The target was ribonuclease P protein component 4 from a Candidatus Methanomethylophilaceae archaeon.

Target sequence: MSRRLPNATIHEIGADLIDKLLTMSEEAVRNGREDRARRYVEIAMAISGKTRVKMPKERKFCKNCHLPLMPGVTCTVRLSSHKVCMRCNVCGEVRRLPYIREQRT

Starting nanobody, numbered sequentially along the chain: DVQLVESGGGLVQPGGSLRLSCAASGDISSILFMGWYRQAPGKQRELVATIIGAFFTYYADSVKGRFTISRDNAKNTVYLQMNSLRPEDTAVYYCNAEKETGSGSIYDYWGQGTLVTVSS

Backbone model:
Amino acid sequence: MSRRLPNATIHEIGADLIDKLLTMSEEAVRNGREDRARRYVEIAMAISGKTRVKMPKERKFCKNCHLPLMPGVTCTVRLSSHKVCMRCNVCGEVRRLPYIREQRT
Amino acid sequence: DVQLVESGGGLVQPGGSLRLSCAASGDISSILFMGWYRQAPGKQRELVATIIGAFFTYYADSVKGRFTISRDNAKNTVYLQMNSLRPEDTAVYYCNAEKETGSGSIYDYWGQGTLVTVSS
Repeated sequence: MSRRLPNATIHEIGADLIDKLLTMSEEAVRNGREDRARRYVEIAMAISGKTRVKMPKERKFCKNCHLPLMPGVTCTVRLSSHKVCMRCNVCGEVRRLPYIREQRT
Repeated sequence: DVQLVESGGGLVQPGGSLRLSCAASGDISSILFMGWYRQAPGKQRELVATIIGAFFTYYADSVKGRFTISRDNAKNTVYLQMNSLRPEDTAVYYCNAEKETGSGSIYDYWGQGTLVTVSS
């Protein structure tokens, strides 16, 4: 009488939902629905916390206002001193990400 | 097209309980979220609770610990159990579904609303 899925299955379901929510968030931005876009990121973060699935590294969002960071749409991107700087156009918060040349060896 | 039918609203005393139901029918295969919003007179519609997929729930802070959302997948029905009701919970409660289209766009579907009045 098992009602719960194994942890590995919950992890896979969580990963799929996070990816879908982040995609839906970007589409919400394109459709002028920034309120929806933020909510989808926030729900994705909550699922990440509950399932321990990490947020995808390539899908960036503003840590202050939770809007997805979409270069040329919601953020401005600049390279400076081996860092990628992404500035949210809505709230001004800056994410600085190290630029590391992967695969040197 | 998705059709949502709410039921279970009514008049209750403070501290009382109600259970709202929302039955979904039609083209329901791509519904990701189902949930409840409410709108009090003169206020904006606000999120109350949502259930995402089969496992994940999300609640507004104002209702945490008092309201419980659940889903019966066999009946395509979502429930909102409302306990310890307060006068500030008085509102029209709307069932909501968010559906992903084939193009990746998201559409909202809404029920007709069911009135909940919490009054001495």

All structures and binding effects described here were computed, and none was measured.

## Variant 1

Mutating the nanobody's Tyr58 to Leu in CDR2 and Asp108 to Asn in CDR3 was disfavored by the calculation. The first mutation removed an aromatic ring and its hydroxyl, and the second removed a negative charge. Neither the starting design nor the variant could be placed reliably on the target, so no contact explained the difference. The starting design remained the incumbent, the best design so far.

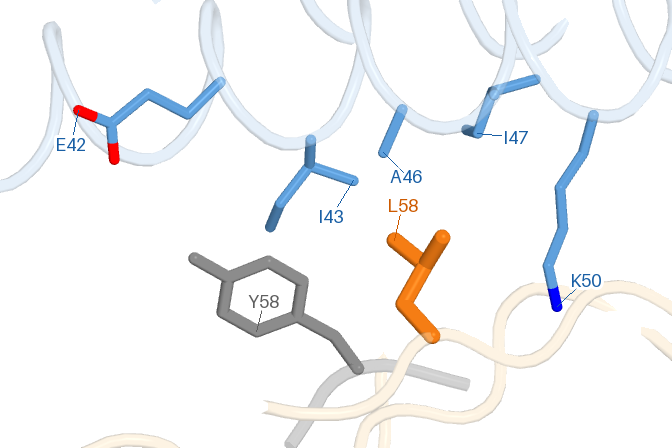
Tyr58 to Leu near target Glu42, Ile43, Ala46, Ile47 and Lys50, with the old side chain gray, the new one orange and target residues blue. Only one of the repeated predictions is pictured each time, with dashes for its possible hydrogen bonds; the text goes by what most predictions agree on, which may be fewer bonds.

## Variant 2

With Phe33 to Tyr in CDR1 and Glu98 to Tyr in CDR3, the nanobody ranked lower than the incumbent. Position 33 gained only a hydroxyl, whereas position 98 exchanged a carboxylate for a bulky, neutral ring. The binding orientation stayed uncertain, and both mutations were dropped.

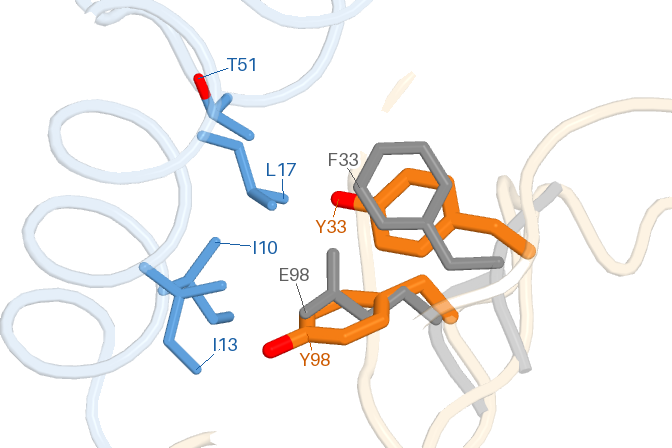
Phe33 to Tyr and Glu98 to Tyr with target Ile10, Ile13, Leu17 and Thr51, the old binder superposed on the new pose.

## Variant 3

Leu32 to Ile in CDR1, paired with Phe56 to Tyr in CDR2, underperformed in silico. Both were conservative mutations, one moving a branch closer to the backbone and the other giving a ring a polar tip. Without a dependable model of the complex, the decline had no structural explanation.

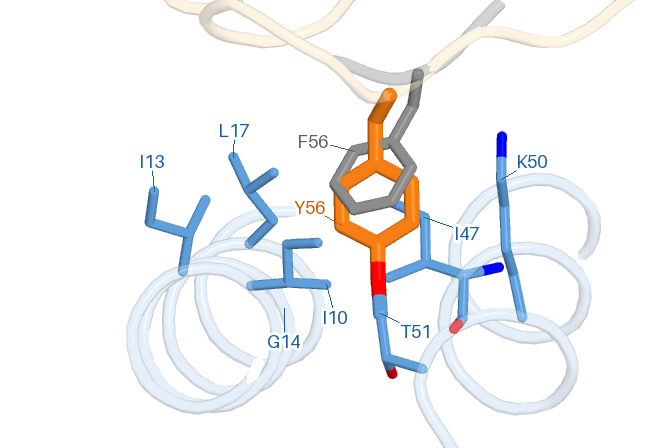
Phe56 to Tyr near target Ile10, Ile13, Gly14, Leu17, Ile47 and Thr51.

## Variant 4

The nanobody next received Phe55 to Ile in CDR2 and Glu98 to Tyr, and ranked lower. Tyr98 had now appeared in two disfavored variants, but each carried another mutation and neither docked convincingly, so the tyrosine alone could not be blamed.

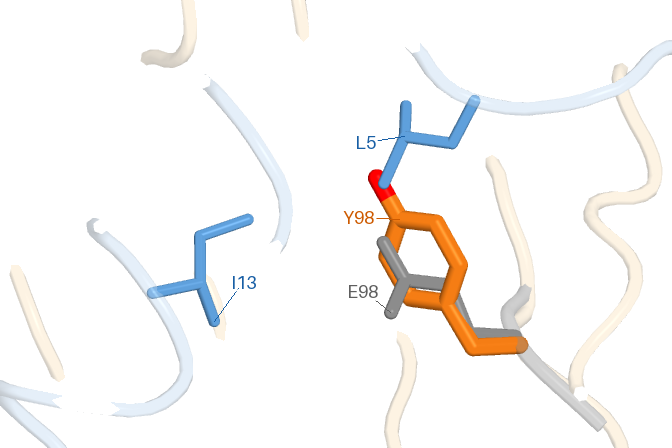
Glu98 to Tyr with target Leu5 and Ile13, the old binder superposed on the new pose.

## Variant 5

Two CDR3 mutations, Ile106 to Tyr and Asp108 to Gln, were together disfavored by the calculation. They gave the loop a large aromatic side chain and replaced an acid with a longer, neutral amide. The nanobody's position on the target remained unresolved.

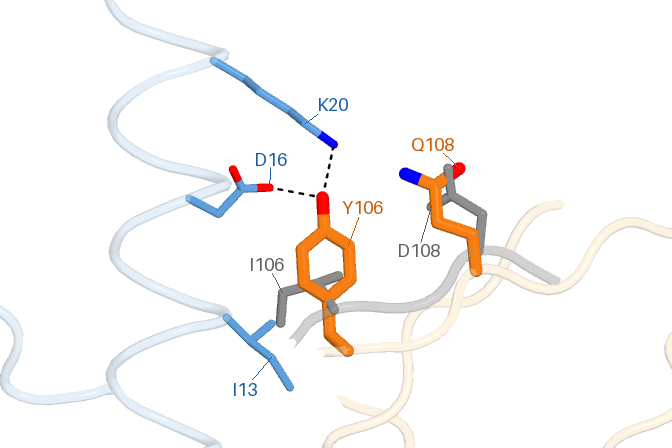
Ile106 to Tyr and Asp108 to Gln with target Ile13, Asp16 and Lys20, the old binder superposed on the new pose.

## Variant 6

Combining Leu32 to Arg with Ile106 to Tyr gave a nanobody that underperformed the incumbent in silico. Two aliphatic side chains gave way to larger, more polar ones, one of them positively charged. No trustworthy contacts emerged to show which mattered.

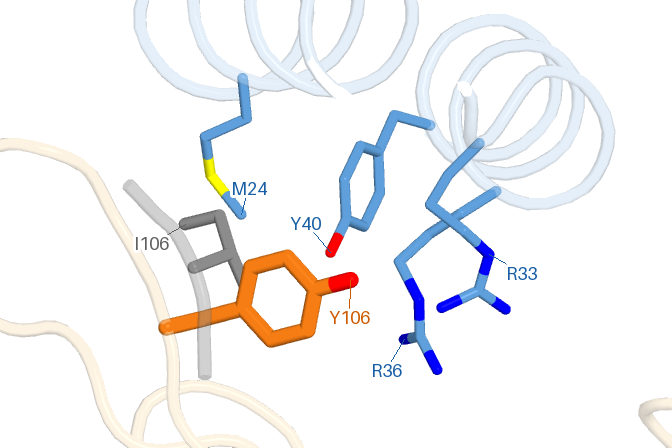
Ile106 to Tyr near target Met24, Arg33, Arg36 and Tyr40.

## Variant 7

Leu32 to Arg, this time accompanied by Tyr58 to Phe, again ranked lower. Binder position 58 kept its ring and lost only the hydroxyl, making the new charge at 32 the more drastic change. Chemical severity was no proof of cause, however, and the complex was still poorly defined.

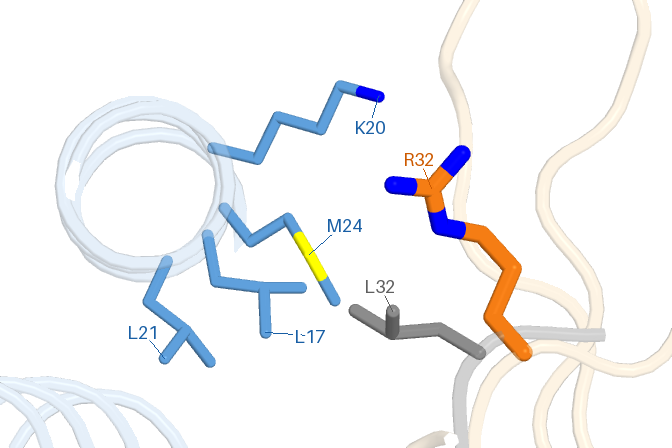
Leu32 to Arg near target Leu17, Lys20, Leu21 and Met24.

## Variant 8

The calculation disfavored Phe56 to Leu in CDR2 together with Gly104 to Pro in CDR3. Leucine offered less hydrophobic surface than phenylalanine, and proline restricted the backbone where glycine had allowed the most freedom. Either might have mattered, but no settled pose was available to distinguish them.

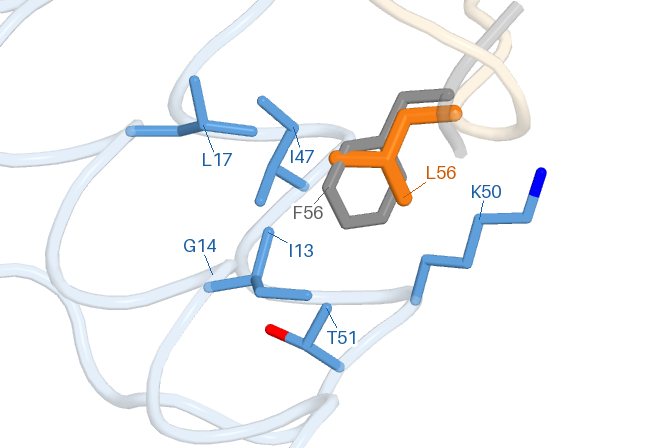
Phe56 to Leu near target Ile13, Gly14, Leu17, Ile47, Lys50 and Thr51.

## Variant 9

A nanobody carrying Phe56 to Asn and Asp108 to Ile also underperformed in silico. The pair shifted polarity in opposite directions, taking a hydrophobic group out of CDR2 and putting one into CDR3. This redistribution produced no credible binding arrangement.

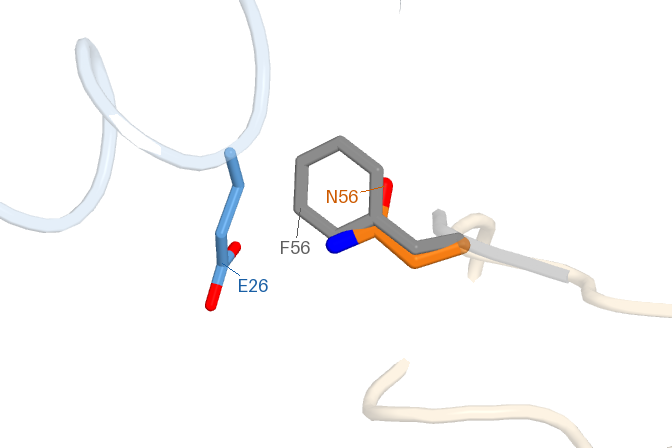
Phe56 to Asn with target Glu26, the old binder superposed on the new pose.

## Variant 10

Tyr58 to His and Asp108 to Pro together ranked below the incumbent. Histidine supplied a smaller, more polar ring, while proline removed both a charge and a backbone hydrogen-bond donor. The nanobody's placement was too doubtful to connect either change to the result.

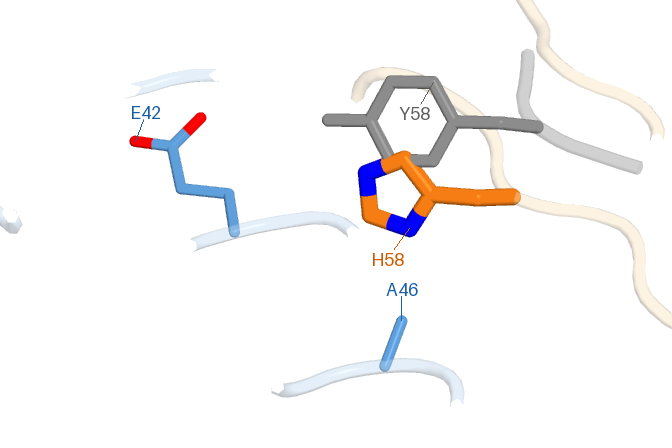
Tyr58 to His near target Glu42 and Ala46.

## Variant 11

When the binder's Phe55 was mutated to Trp and Ile106 to Leu, the calculation disfavored the pair. Both sites stayed largely hydrophobic, with a bigger ring at one and different branching at the other. Retaining that character did not yield a well-defined complex.

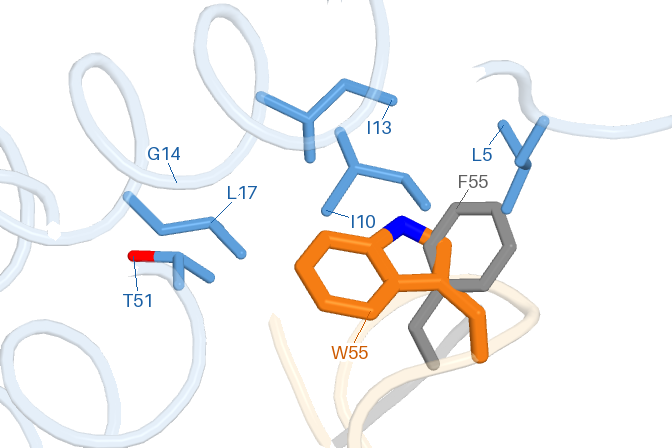
Phe55 to Trp near target Leu5, Ile10, Ile13, Gly14, Leu17 and Thr51.

## Variant 12

Phe55 to Trp with Glu98 to Ala likewise ranked lower. Unlike the earlier tyrosine at binder position 98, alanine removed the acid without adding bulk. Charge loss was thus a shared feature of those variants, although partner mutations and uncertain docking kept it from being an established cause.

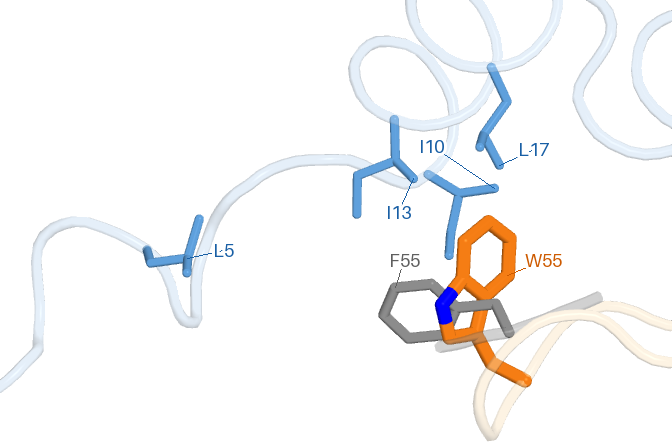
Phe55 to Trp near target Leu5, Ile10, Ile13 and Leu17.

## Variant 13

Phe33 to Trp, introduced with Phe56 to Glu, underperformed in silico. The CDR1 ring grew, and the CDR2 ring was replaced by a carboxylate, which is costly to bury. No reliable interface was available to interpret, and the incumbent was still the starting nanobody.

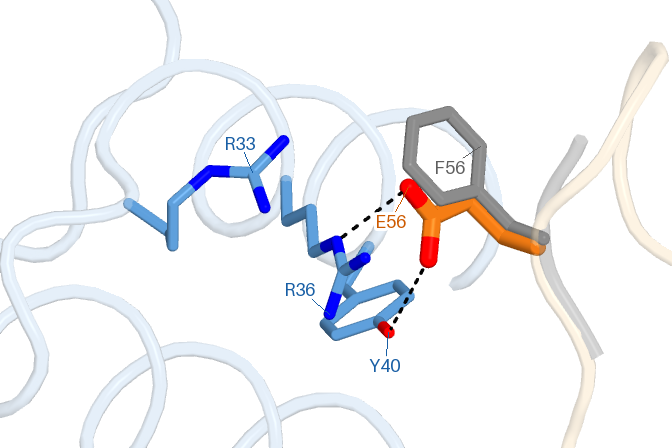
Phe56 to Glu with target Arg33, Arg36 and Tyr40, the old binder superposed on the new pose.

## Variant 14

The CDR3 mutations Ser103 to Gly and Ile106 to Val ranked far higher, and this variant became the incumbent. Where the starting design had lacked a definite pose, contacts could now be read. Binder Val106 rested against target Met24, Arg36 and Tyr40, and its backbone formed a hydrogen bond to Arg36. Binder Gly103 only grazed target Thr23 and Glu27.

Both mutations made side chains smaller. A plausible inference was that a more flexible backbone at 103 and a compact side chain at 106 let the loop settle against the target's helices. The larger Tyr and Leu at 106 had appeared only in disfavored variants, which fitted this reading, but neither new mutation was tested alone.

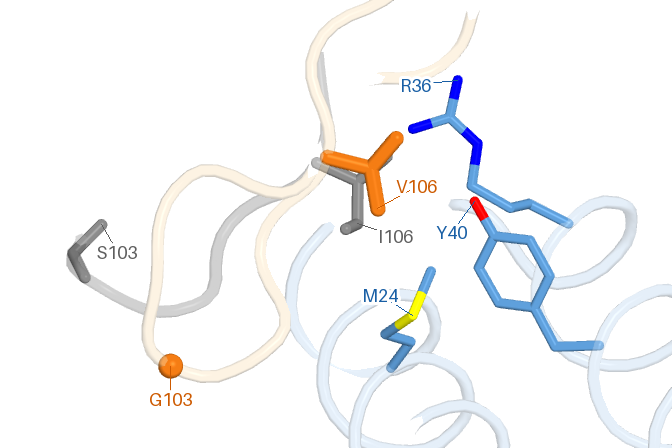
Ser103 to Gly and Ile106 to Val, with target Met24, Arg36 and Tyr40.

## Variant 15

On this background, Phe55 to Ile in CDR2 and Glu100 to Tyr in CDR3 improved the modelled interface, and both were carried forward. Binder position 55 lay against target Ile13 before and after, so an aliphatic side chain sufficed for that contact. Binder Glu100 had formed a salt bridge with target Lys20. Tyr100 instead packed against Lys20 and Met24 and made a hydrogen bond to target Glu27. Elsewhere, binder Val106 lost its contact with target Tyr40.

Tyrosine appeared to suit this mixed surface, since its ring could cover methionine and the hydrocarbon stem of lysine while its hydroxyl reached an acid. That may have outweighed the lost salt bridge, though Ile55 could also have contributed. Its presence in the disfavored variant 4 showed why a mutation should not be dismissed on one pairing.

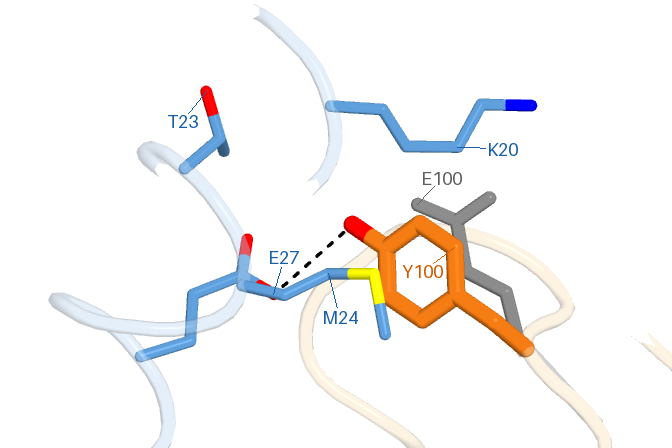
Glu100 to Tyr near target Lys20, Thr23, Met24 and Glu27.

## Variant 16

With Leu32 to Trp in CDR1 and Tyr100 to Phe in CDR3, the modelled interface deteriorated sharply. In the incumbent, binder Leu32 and Tyr100 both contacted target Met24, and Tyr100 also engaged target Lys20 and Glu27. The variant could no longer be docked with confidence.

Phenylalanine lacked the hydroxyl needed for a side-chain hydrogen bond to Glu27, and tryptophan may have crowded the space around Met24. Either or both could have caused the decline, and neither was kept.

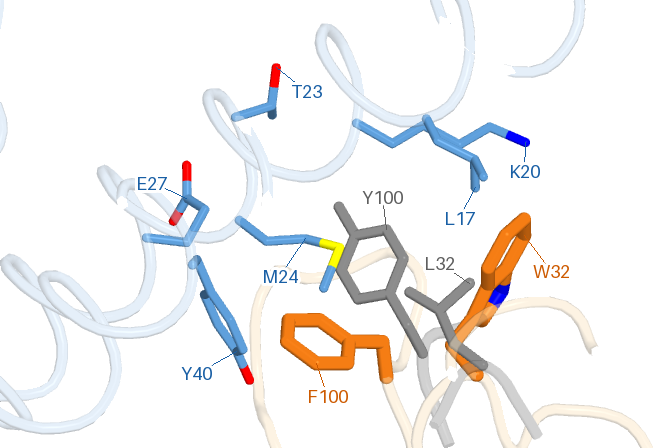
Leu32 to Trp and Tyr100 to Phe, with target Leu17, Lys20, Thr23, Met24, Glu27 and Tyr40.

## Variant 17

Ile52 to Val and Ala54 to Gly, both in CDR2, outperformed the incumbent in silico and were retained. Binder Val52 kept the contact that isoleucine had made with target Ile43, while position 54 had no persistent target contact in either form.

The gains appeared in CDR3. Binder Glu98 acquired a salt bridge with target Arg36 and packed against target Tyr40, and binder Tyr100 added packing against target Glu27. Trimming CDR2 may have let the nanobody seat slightly differently, although the local contacts did not explain the result or single out either mutation.

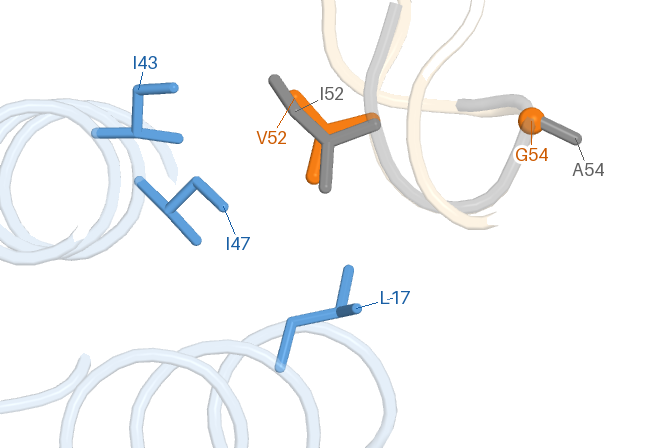
Ile52 to Val and Ala54 to Gly, with target Leu17, Ile43 and Ile47.

## Variant 18

Tyr58 to Gln in CDR2, combined with Ser105 to Arg in CDR3, was strongly disfavored by the calculation. Binder Tyr58 had packed against target Ile43 and Ala46, whereas glutamine only brushed them. Binder position 105 made no lasting contact as serine or arginine, and binder Glu98 lost its packing against target Tyr40.

A flexible amide was probably a poor substitute for a broad ring on this hydrophobic patch. The added positive charge could also have been unwelcome near a target rich in arginine and lysine, so the cause remained open. The incumbent stood.

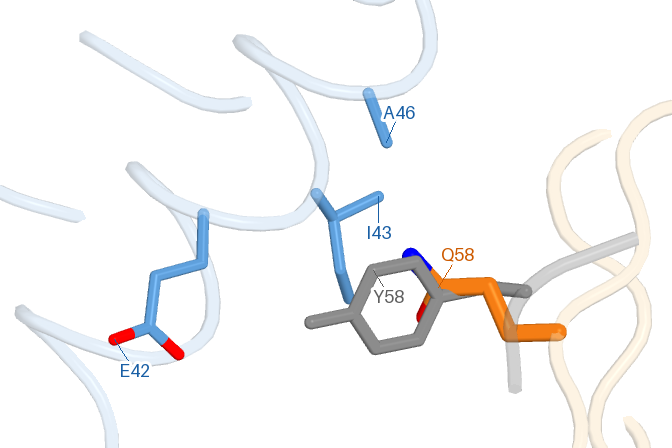
Tyr58 to Gln near target Glu42, Ile43 and Ala46.

## What the predictions favored

Variant 17 was the best design overall. It carried Ile52 to Val, Ala54 to Gly, Phe55 to Ile, Glu100 to Tyr, Ser103 to Gly and Ile106 to Val. It ranked far above the starting nanobody, with moderate confidence in its predicted interface.

Final sequence: DVQLVESGGGLVQPGGSLRLSCAASGDISSILFMGWYRQAPGKQRELVATIVGGIFTYYADSVKGRFTISRDNAKNTVYLQMNSLRPEDTAVYYCNAEKYTGGGSVYDYWGQGTLVTVSS

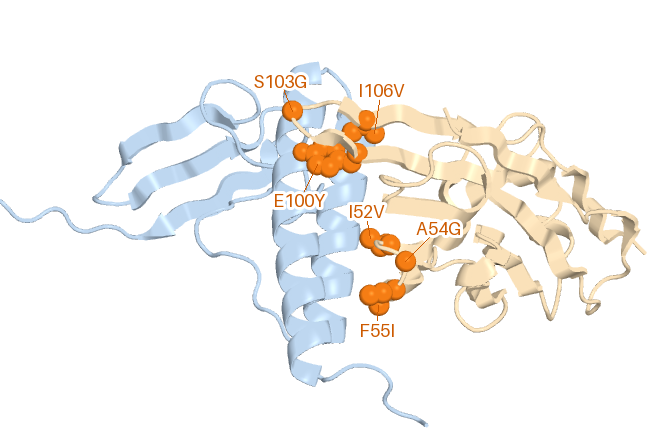
The final complex, with the target pale blue, the binder pale orange and side chains that differ from the start as orange spheres.

The predictions favored hydrophobic side chains from CDR1 and CDR2 across the target's helical face. Binder Phe56 covered target Ile10, Ile13, Gly14, Leu17, Ile47 and Thr51, with binder Ile55 also on Ile13. Binder Phe33 met target Leu21, Tyr40 and Ile43, and binder Leu32 met target Lys20 and Met24. Binder Val52 and Tyr58 shared target Ile43, with the tyrosine extending to target Ala46.

Polar contacts came mainly from CDR3. The acidic binder residue Glu98 paired with target Arg36 and Arg39 and hydrogen-bonded to target Tyr40. Binder Asp108 also paired with Arg36, and framework Tyr37 hydrogen-bonded to Arg39. Target Glu27 formed hydrogen bonds with the binder's Gly104 backbone and Tyr100, whose ring lay over target Lys20 and Met24.

Subject to the caveat that every mutation was tested in a pair, the predictions favored aromatic rings at binder positions 33, 56 and 58, acids at 98 and 108, tyrosine at 100, and compact residues at 52, 54, 103 and 106. The changes to avoid, on the same evidence, were added bulk at 32 with loss of the hydroxyl at 100, and a polar replacement for the ring at 58 with a positive charge at 105.